Fitting a helical minibinder to a DUF1922 domain

This site asks a binder to cover exposed hydrophobic side chains while also satisfying the polar groups among them, across a surface made of helices, strands and loops. Burying the former is generally favorable, but burying the latter without a partner carries a cost. The target is a DUF1922 domain-containing protein from a Candidatus Bathyarchaeota archaeon, and the binder has 85 residues. All structures and binding outcomes here are computed, with no measurements behind them.

Target sequence: MYIIINCPTCGKIIMANTVNRTKTCPHCGAKIPVYGAKVLARSDSTQEALTIIQHLKQRENTDPSMITFKKFREKSR

Starting binder: SLKEAEAMADFMAMQLSFLLDAMGVDENHEDEYYQAADEFGRENEAMIRSSGEFSDEEVDFIIRRYKRMAKKIIKEKIKAAKANS

Each round makes swaps in the binder and is compared with the parent sequence, meaning the best design so far.

Round 1. p.Asn44Thr + p.Glu53Met is predicted to be neutral. On helix 2, Thr44 keeps the hydrogen bond to target Gln47. Loop residue 53 gives up its salt bridge with target Arg73 and, as methionine, lies against Phe69, Phe72, Arg73 and Ser76. The added nonpolar contact may offset the lost charge pair. The parent stays.

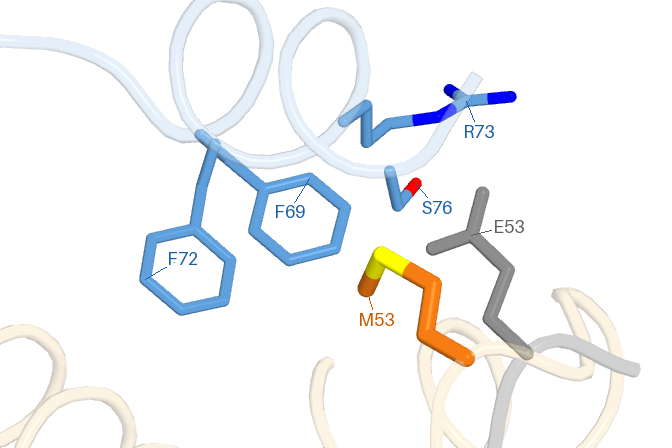
p.Glu53Met beside target Phe69, Phe72, Arg73 and Ser76, with the old side chain gray, the new one orange and target residues blue. Each close-up shows one of several predicted models, with close polar atoms joined by dashes; only those that persist from model to model count as bonds in the text.

Round 2. With p.Gln15Asn + p.Ala36Lys + p.Glu39Gln + p.Asn44Ser, predicted binding is much weaker. In the parent, Gln15 meets target Leu50, Ala36 grazes target Tyr2 and Thr46, and Glu39 and Asn44 hydrogen-bond to target Tyr2 and Gln47, respectively. The variant cannot be placed reliably, and no single swap can be blamed.

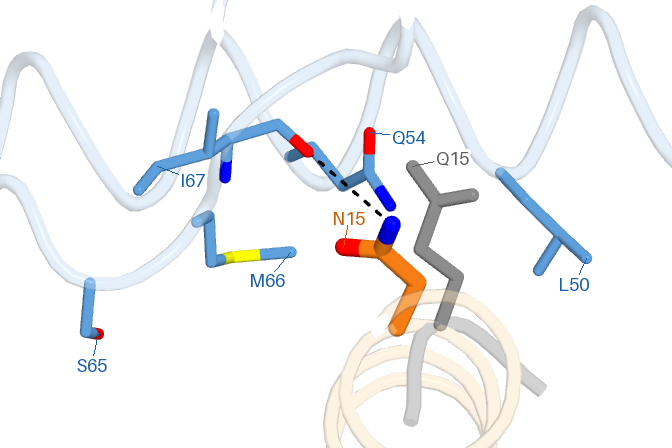
p.Gln15Asn near target Leu50, Gln54 and Ile67.

Round 3. p.Phe18Arg is predicted to be tolerated, with no gain over the parent. The helix 1 ring rests on target Leu50, Ile53, Gln54 and Lys57. Arginine instead forms a salt bridge with target Asp63 and a hydrogen bond to Ser65, while binder Gln15 bonds to target Gln54. These polar contacts apparently compensate for the ring.

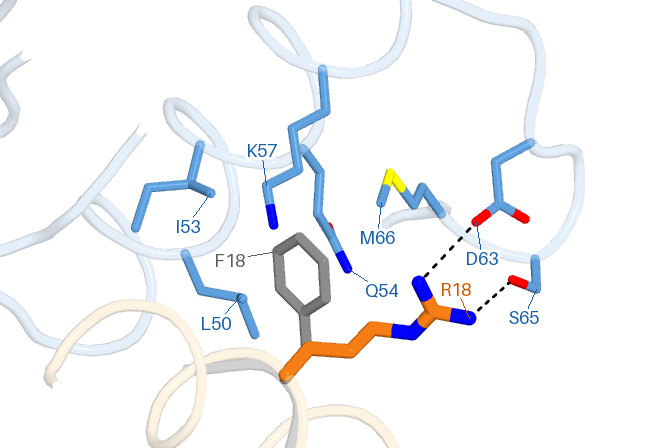
p.Phe18Arg with target Leu50, Ile53, Asp63 and Ser65.

Round 4. Predicted affinity falls sharply with p.Glu43Leu. From helix 2, Glu43 hydrogen-bonds to target Ser45 and Thr46 and to the backbone of Thr46 and Gln47. A target helix begins here, so the carboxylate probably caps its exposed amide groups. Leucine cannot accept these bonds, and the binder's position becomes uncertain.

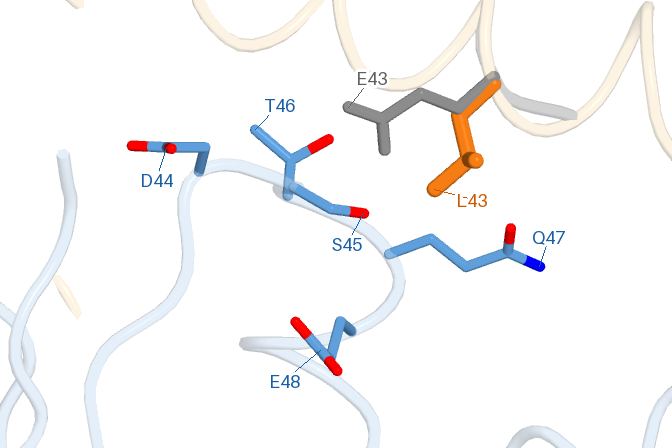
p.Glu43Leu, overlaid on the parent's pose, by target Ser45, Thr46 and Gln47.

Round 5. p.Ala7Val + p.Gln15Met + p.Phe18Trp + p.Ala22Ser is predicted to diminish binding. Each swap enlarges or reshapes a helix 1 contact: Ala7 with target Phe72, Gln15 and Phe18 with Leu50, and Ala22 with Ile53. Ala22 also makes a backbone hydrogen bond with target Met15. Crowding is possible, but no dependable arrangement emerges to show it.

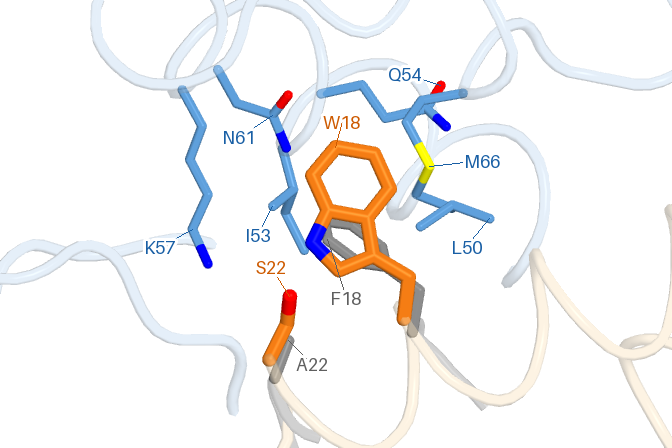
p.Phe18Trp and p.Ala22Ser near target Leu50, Ile53, Gln54 and Lys57.

Round 6. For p.Gln15Asn + p.Ala36Met, predicted binding is stronger, and this becomes the parent sequence. Asn15 preserves the contact with target Leu50. Met36 reaches from helix 2 to rest on target Tyr2, which alanine only brushed, and binder Met23 joins it there. Better coverage of that ring is a plausible cause, although the swaps arrive together.

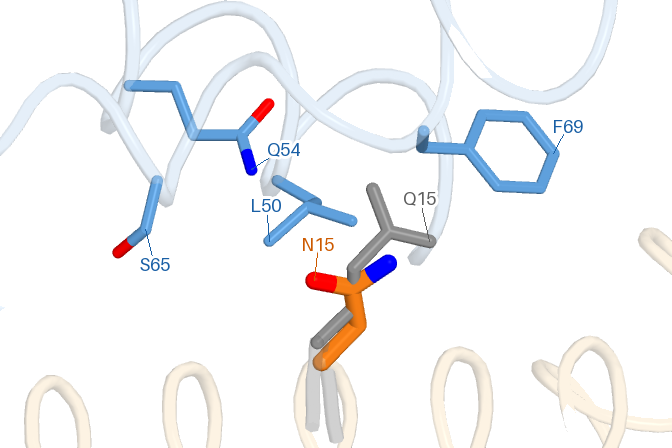
p.Gln15Asn with target Leu50, Gln54, Ser65 and Phe69.

Round 7. p.Phe18Tyr + p.Gly24Phe is predicted to be severely damaging. Tyrosine adds a hydroxyl to the ring beside target Leu50 and Ile53, while phenylalanine replaces a loop glycine that skims target Lys23 and Pro26. The loop may need glycine's flexibility or small size, but without a trustworthy complex the cause stays open.

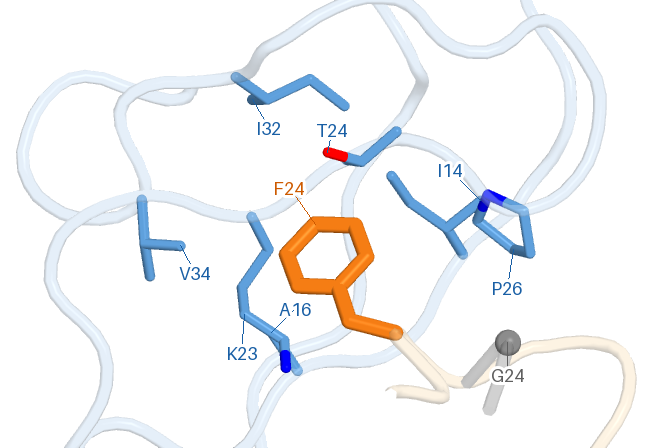
p.Gly24Phe near target Ile14, Ala16, Lys23 and Pro26.

Round 8. Predicted affinity falls with p.Glu4Tyr + p.Glu32Ala. Early in helix 1, Tyr4 settles against target Phe72 and Ser76, which glutamate hardly reaches in this parent. On helix 2, Ala32 loses a light contact with target Asn17 and Asn20. That polar contact may matter more than it appears, but the contacts give no clear explanation.

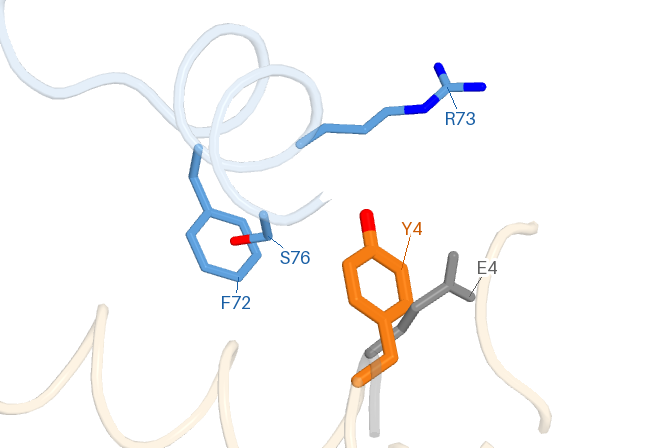
p.Glu4Tyr beside target Phe72, Arg73 and Ser76.

Round 9. p.Met8Ile + p.Asn15Met + p.Glu39Lys + p.Met47Leu is predicted to be deleterious. Ile8 keeps target Phe72 but loses Phe69, and Leu47 loosens the contact with target Gln47. Met15 still meets target Leu50, and Lys39 gains a hydrogen bond to the target's Asp44 backbone. The branched replacements may fit less well than the flexible methionines, outweighing that bond.

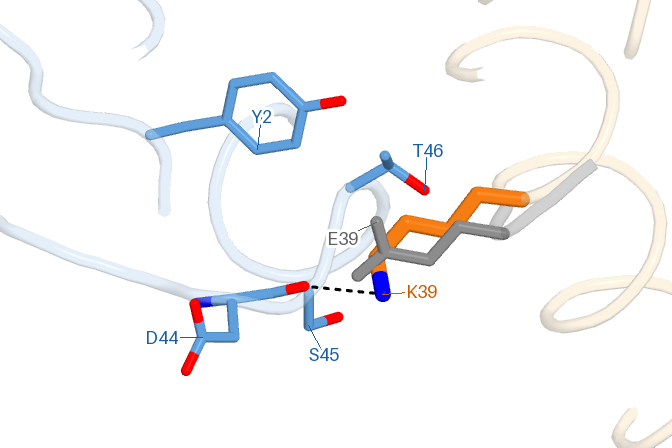
p.Glu39Lys with target Tyr2, Asp44, Ser45 and Thr46.

Round 10. p.Leu19Arg is predicted to diminish binding greatly. Leu19 sits on helix 1 among target Met15, Thr46 and Leu50. Arginine likely forces a long, charged side chain into this largely nonpolar space, and the model no longer settles on a binding arrangement.

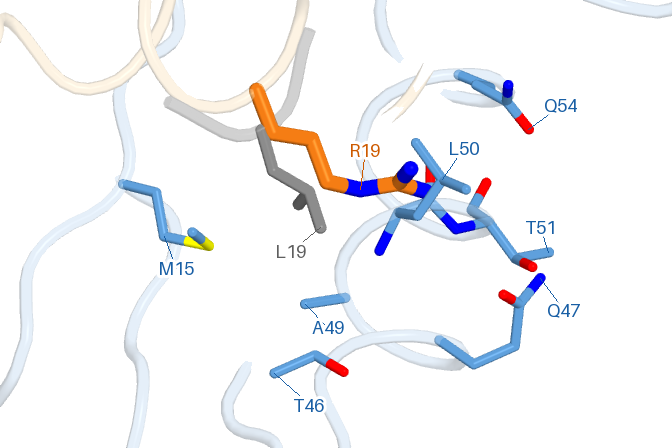
p.Leu19Arg, superimposed on the parent's pose, near target Met15, Thr46 and Leu50.

Round 11. With p.Glu4Phe + p.Phe11Ile + p.His29Thr + p.Glu39Lys, predicted binding is weaker. Phe4 gains target Phe72, and Lys39 again bonds to the target's Asp44 backbone. However, Ile11 loses the ring's contacts with target Thr68 and Phe69, and Thr29 drops a faint one with Asn20. Binder Met23 also leaves target Tyr2, and binder Phe40 loses its backbone bond to Thr46. Together these losses could explain the decline.

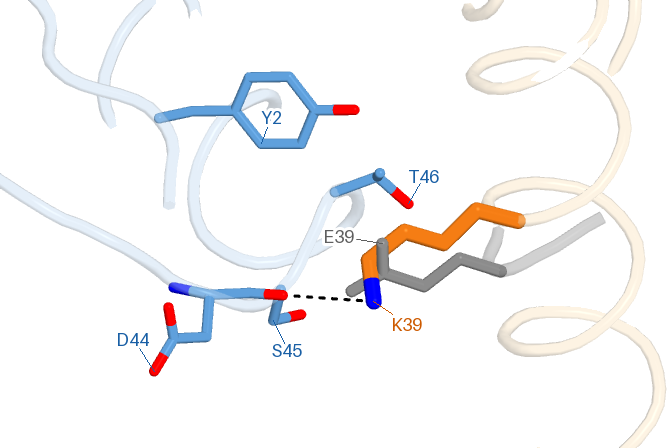
p.Glu39Lys beside target Tyr2, Asp44 and Thr46.

Round 12. p.Glu39Gln is predicted to be beneficial and gives the new parent sequence. Gln39 stays against target Thr46 and adds a hydrogen bond to the Asp44 backbone. An amide can donate to a carbonyl where a carboxylate cannot, and removing negative charge near that aspartate may also help. Farther away, binder Met8 and Phe54 gain target Arg73, and binder Ile48 gains Phe69. This swap also appears in round 2, so that decline probably depends on its companions.

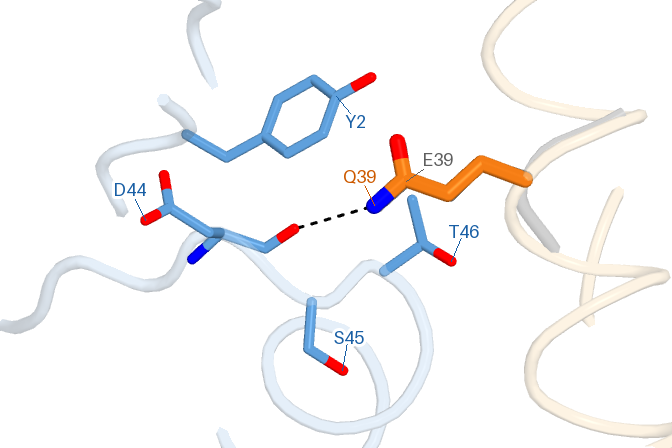
p.Glu39Gln with target Tyr2, Asp44, Ser45 and Thr46.

Round 13. Predicted affinity is essentially unchanged by p.Ala7Leu + p.Asn15Asp, so neither is kept. Leu7, like alanine, only grazes target Phe72. Asp15 retains target Leu50 and adds a hydrogen bond to Thr68 and a salt bridge with target Lys71. Binder Met8, Phe11 and Phe18 lose contacts with target Arg73, Phe69 and Met66, respectively, perhaps cancelling the gain.

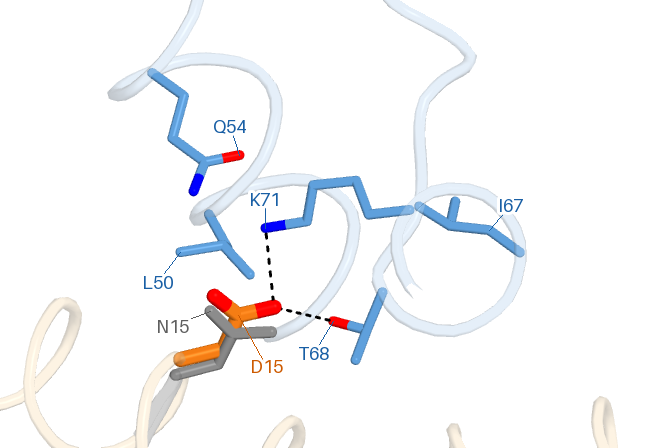
p.Asn15Asp with target Leu50, Thr68 and Lys71.

Round 14. p.Met36Ala + p.Lys71Arg is predicted to be highly deleterious. Binder position 71, on helix 3, makes no lasting target contact with either side chain. Ala36 largely uncovers target Tyr2, binder Met23 loses that ring too, and binder Glu32 loses its bond to target Asn17. Read alongside round 6, this points to Met36 as the likelier cause.

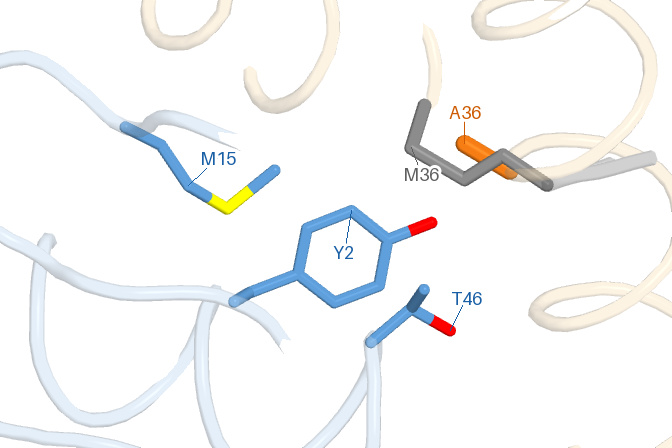
p.Met36Ala beside target Tyr2, Met15 and Thr46.

Round 15. For p.Phe11Tyr + p.Leu19Met + p.Gln39His + p.Phe54Asn, predicted affinity falls. Tyr11 keeps the ring's contacts and bonds to the backbone of target Ile67 and Thr68, while Met19 retains target Met15 and Leu50 and adds Thr46. Against that, His39 lacks the bond to target Asp44, loop residue Asn54 leaves target Arg73, and binder Glu53 loses a salt bridge with Arg77. The losses seem to dominate.

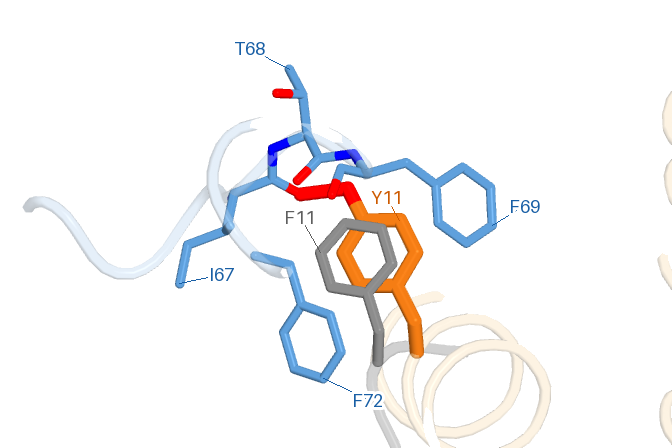
p.Phe11Tyr with target Ile67, Thr68, Phe69 and Phe72.

Round 16. p.Gln39Lys + p.Phe54His is predicted to be neutral, leaving the parent in place. Lys39 reproduces glutamine's contacts with target Asp44 and Thr46, which supports the value of a donor here. His54 leaves target Arg73, and binder Met8 loses Phe69, Phe72 and Arg73. The contacts do not explain why this costs so little.

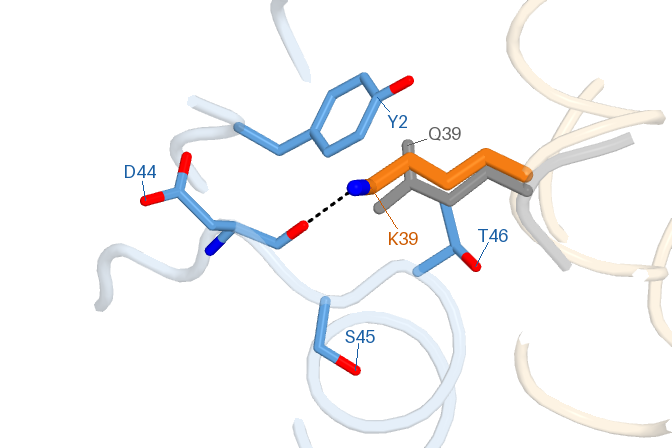
p.Gln39Lys near target Asp44, Ser45 and Thr46.

Round 17. p.Glu4Phe + p.Leu16Ile + p.Gln35Asp + p.Met47Ser is predicted to boost binding, and all are carried forward. Phe4 turns a glancing contact with target Ser76 into a closer one. Ser47 trades methionine's contacts with target Gln47 and Phe69 for a hydrogen bond to Gln47. Positions 16 and 35 stay clear of the target. Binder Ala7 and Asn44 close onto target Phe72 and Gln47, while contacts with Arg73 and Met66 are shed. No swap can claim the gain alone.

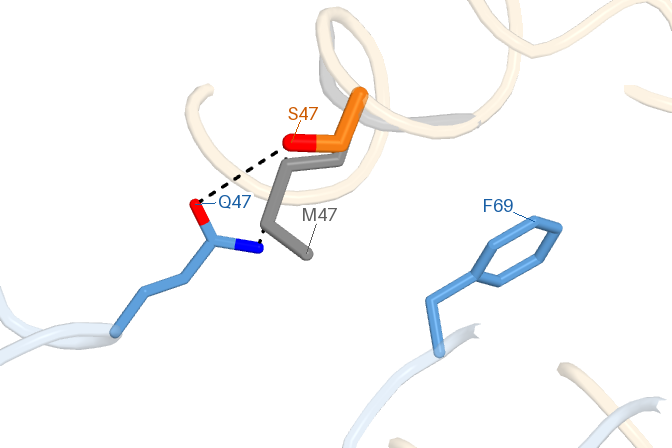
p.Met47Ser beside target Gln47 and Phe69.

Round 18. With p.Glu43Asn, predicted binding is far weaker, and the binder's placement is again uncertain. Asparagine is polar, but it is shorter and uncharged, so it probably cannot sustain glutamate's bonds to target Ser45, Thr46 and Gln47. Together with round 4, this suggests that polarity alone is insufficient here.

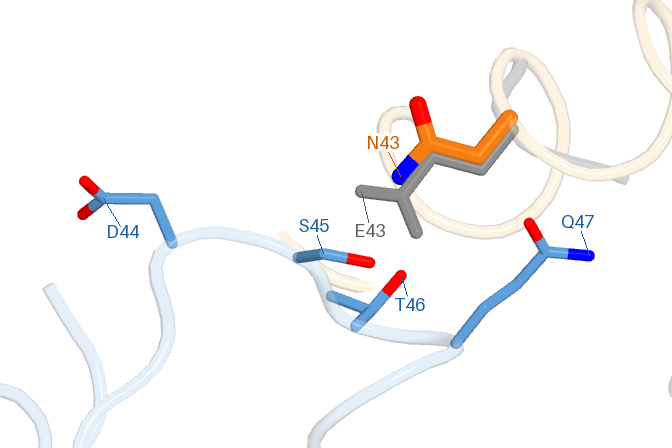
p.Glu43Asn, overlaid on the parent's pose, by target Ser45, Thr46 and Gln47.

The best design comes from round 17 and combines the swaps of rounds 6, 12 and 17. Its predicted binding is much stronger than the starting binder's, and its interface is modelled with confidence.

Final binder: SLKFAEAMADFMAMNISFLLDAMGVDENHEDEYYDMADQFGRENEASIRSSGEFSDEEVDFIIRRYKRMAKKIIKEKIKAAKANS

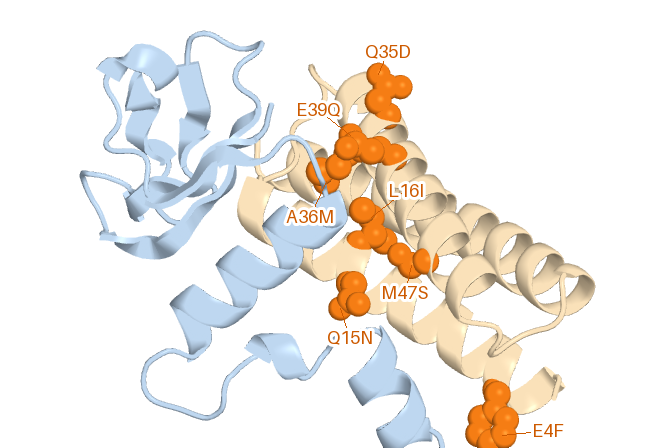
The whole final complex, with the target pale blue, the binder pale orange and side chains that differ from the start as orange spheres.

For this target, the predictions favor glutamate at binder position 43, facing the helix start at target Thr46 and Gln47, and a hydrogen-bond donor such as glutamine at 39 for the Asp44 backbone. They favor nonpolar Leu19 against target Met15 and Leu50, and, on less direct evidence, methionine at 36 to cover target Tyr2 alongside binder Met23.

The best model also places binder Phe18 and Phe40 on target Leu50, binder Met8 and Phe11 on target Phe72, and polar Asn44 and Ser47 on target Gln47. Binder positions 18 and 53 seem more adaptable, with polar and nonpolar contacts giving similar predictions. The predictions argue against leucine or asparagine at 43 and arginine at 19, and more tentatively against shrinking 36 or adding bulk at Gly24.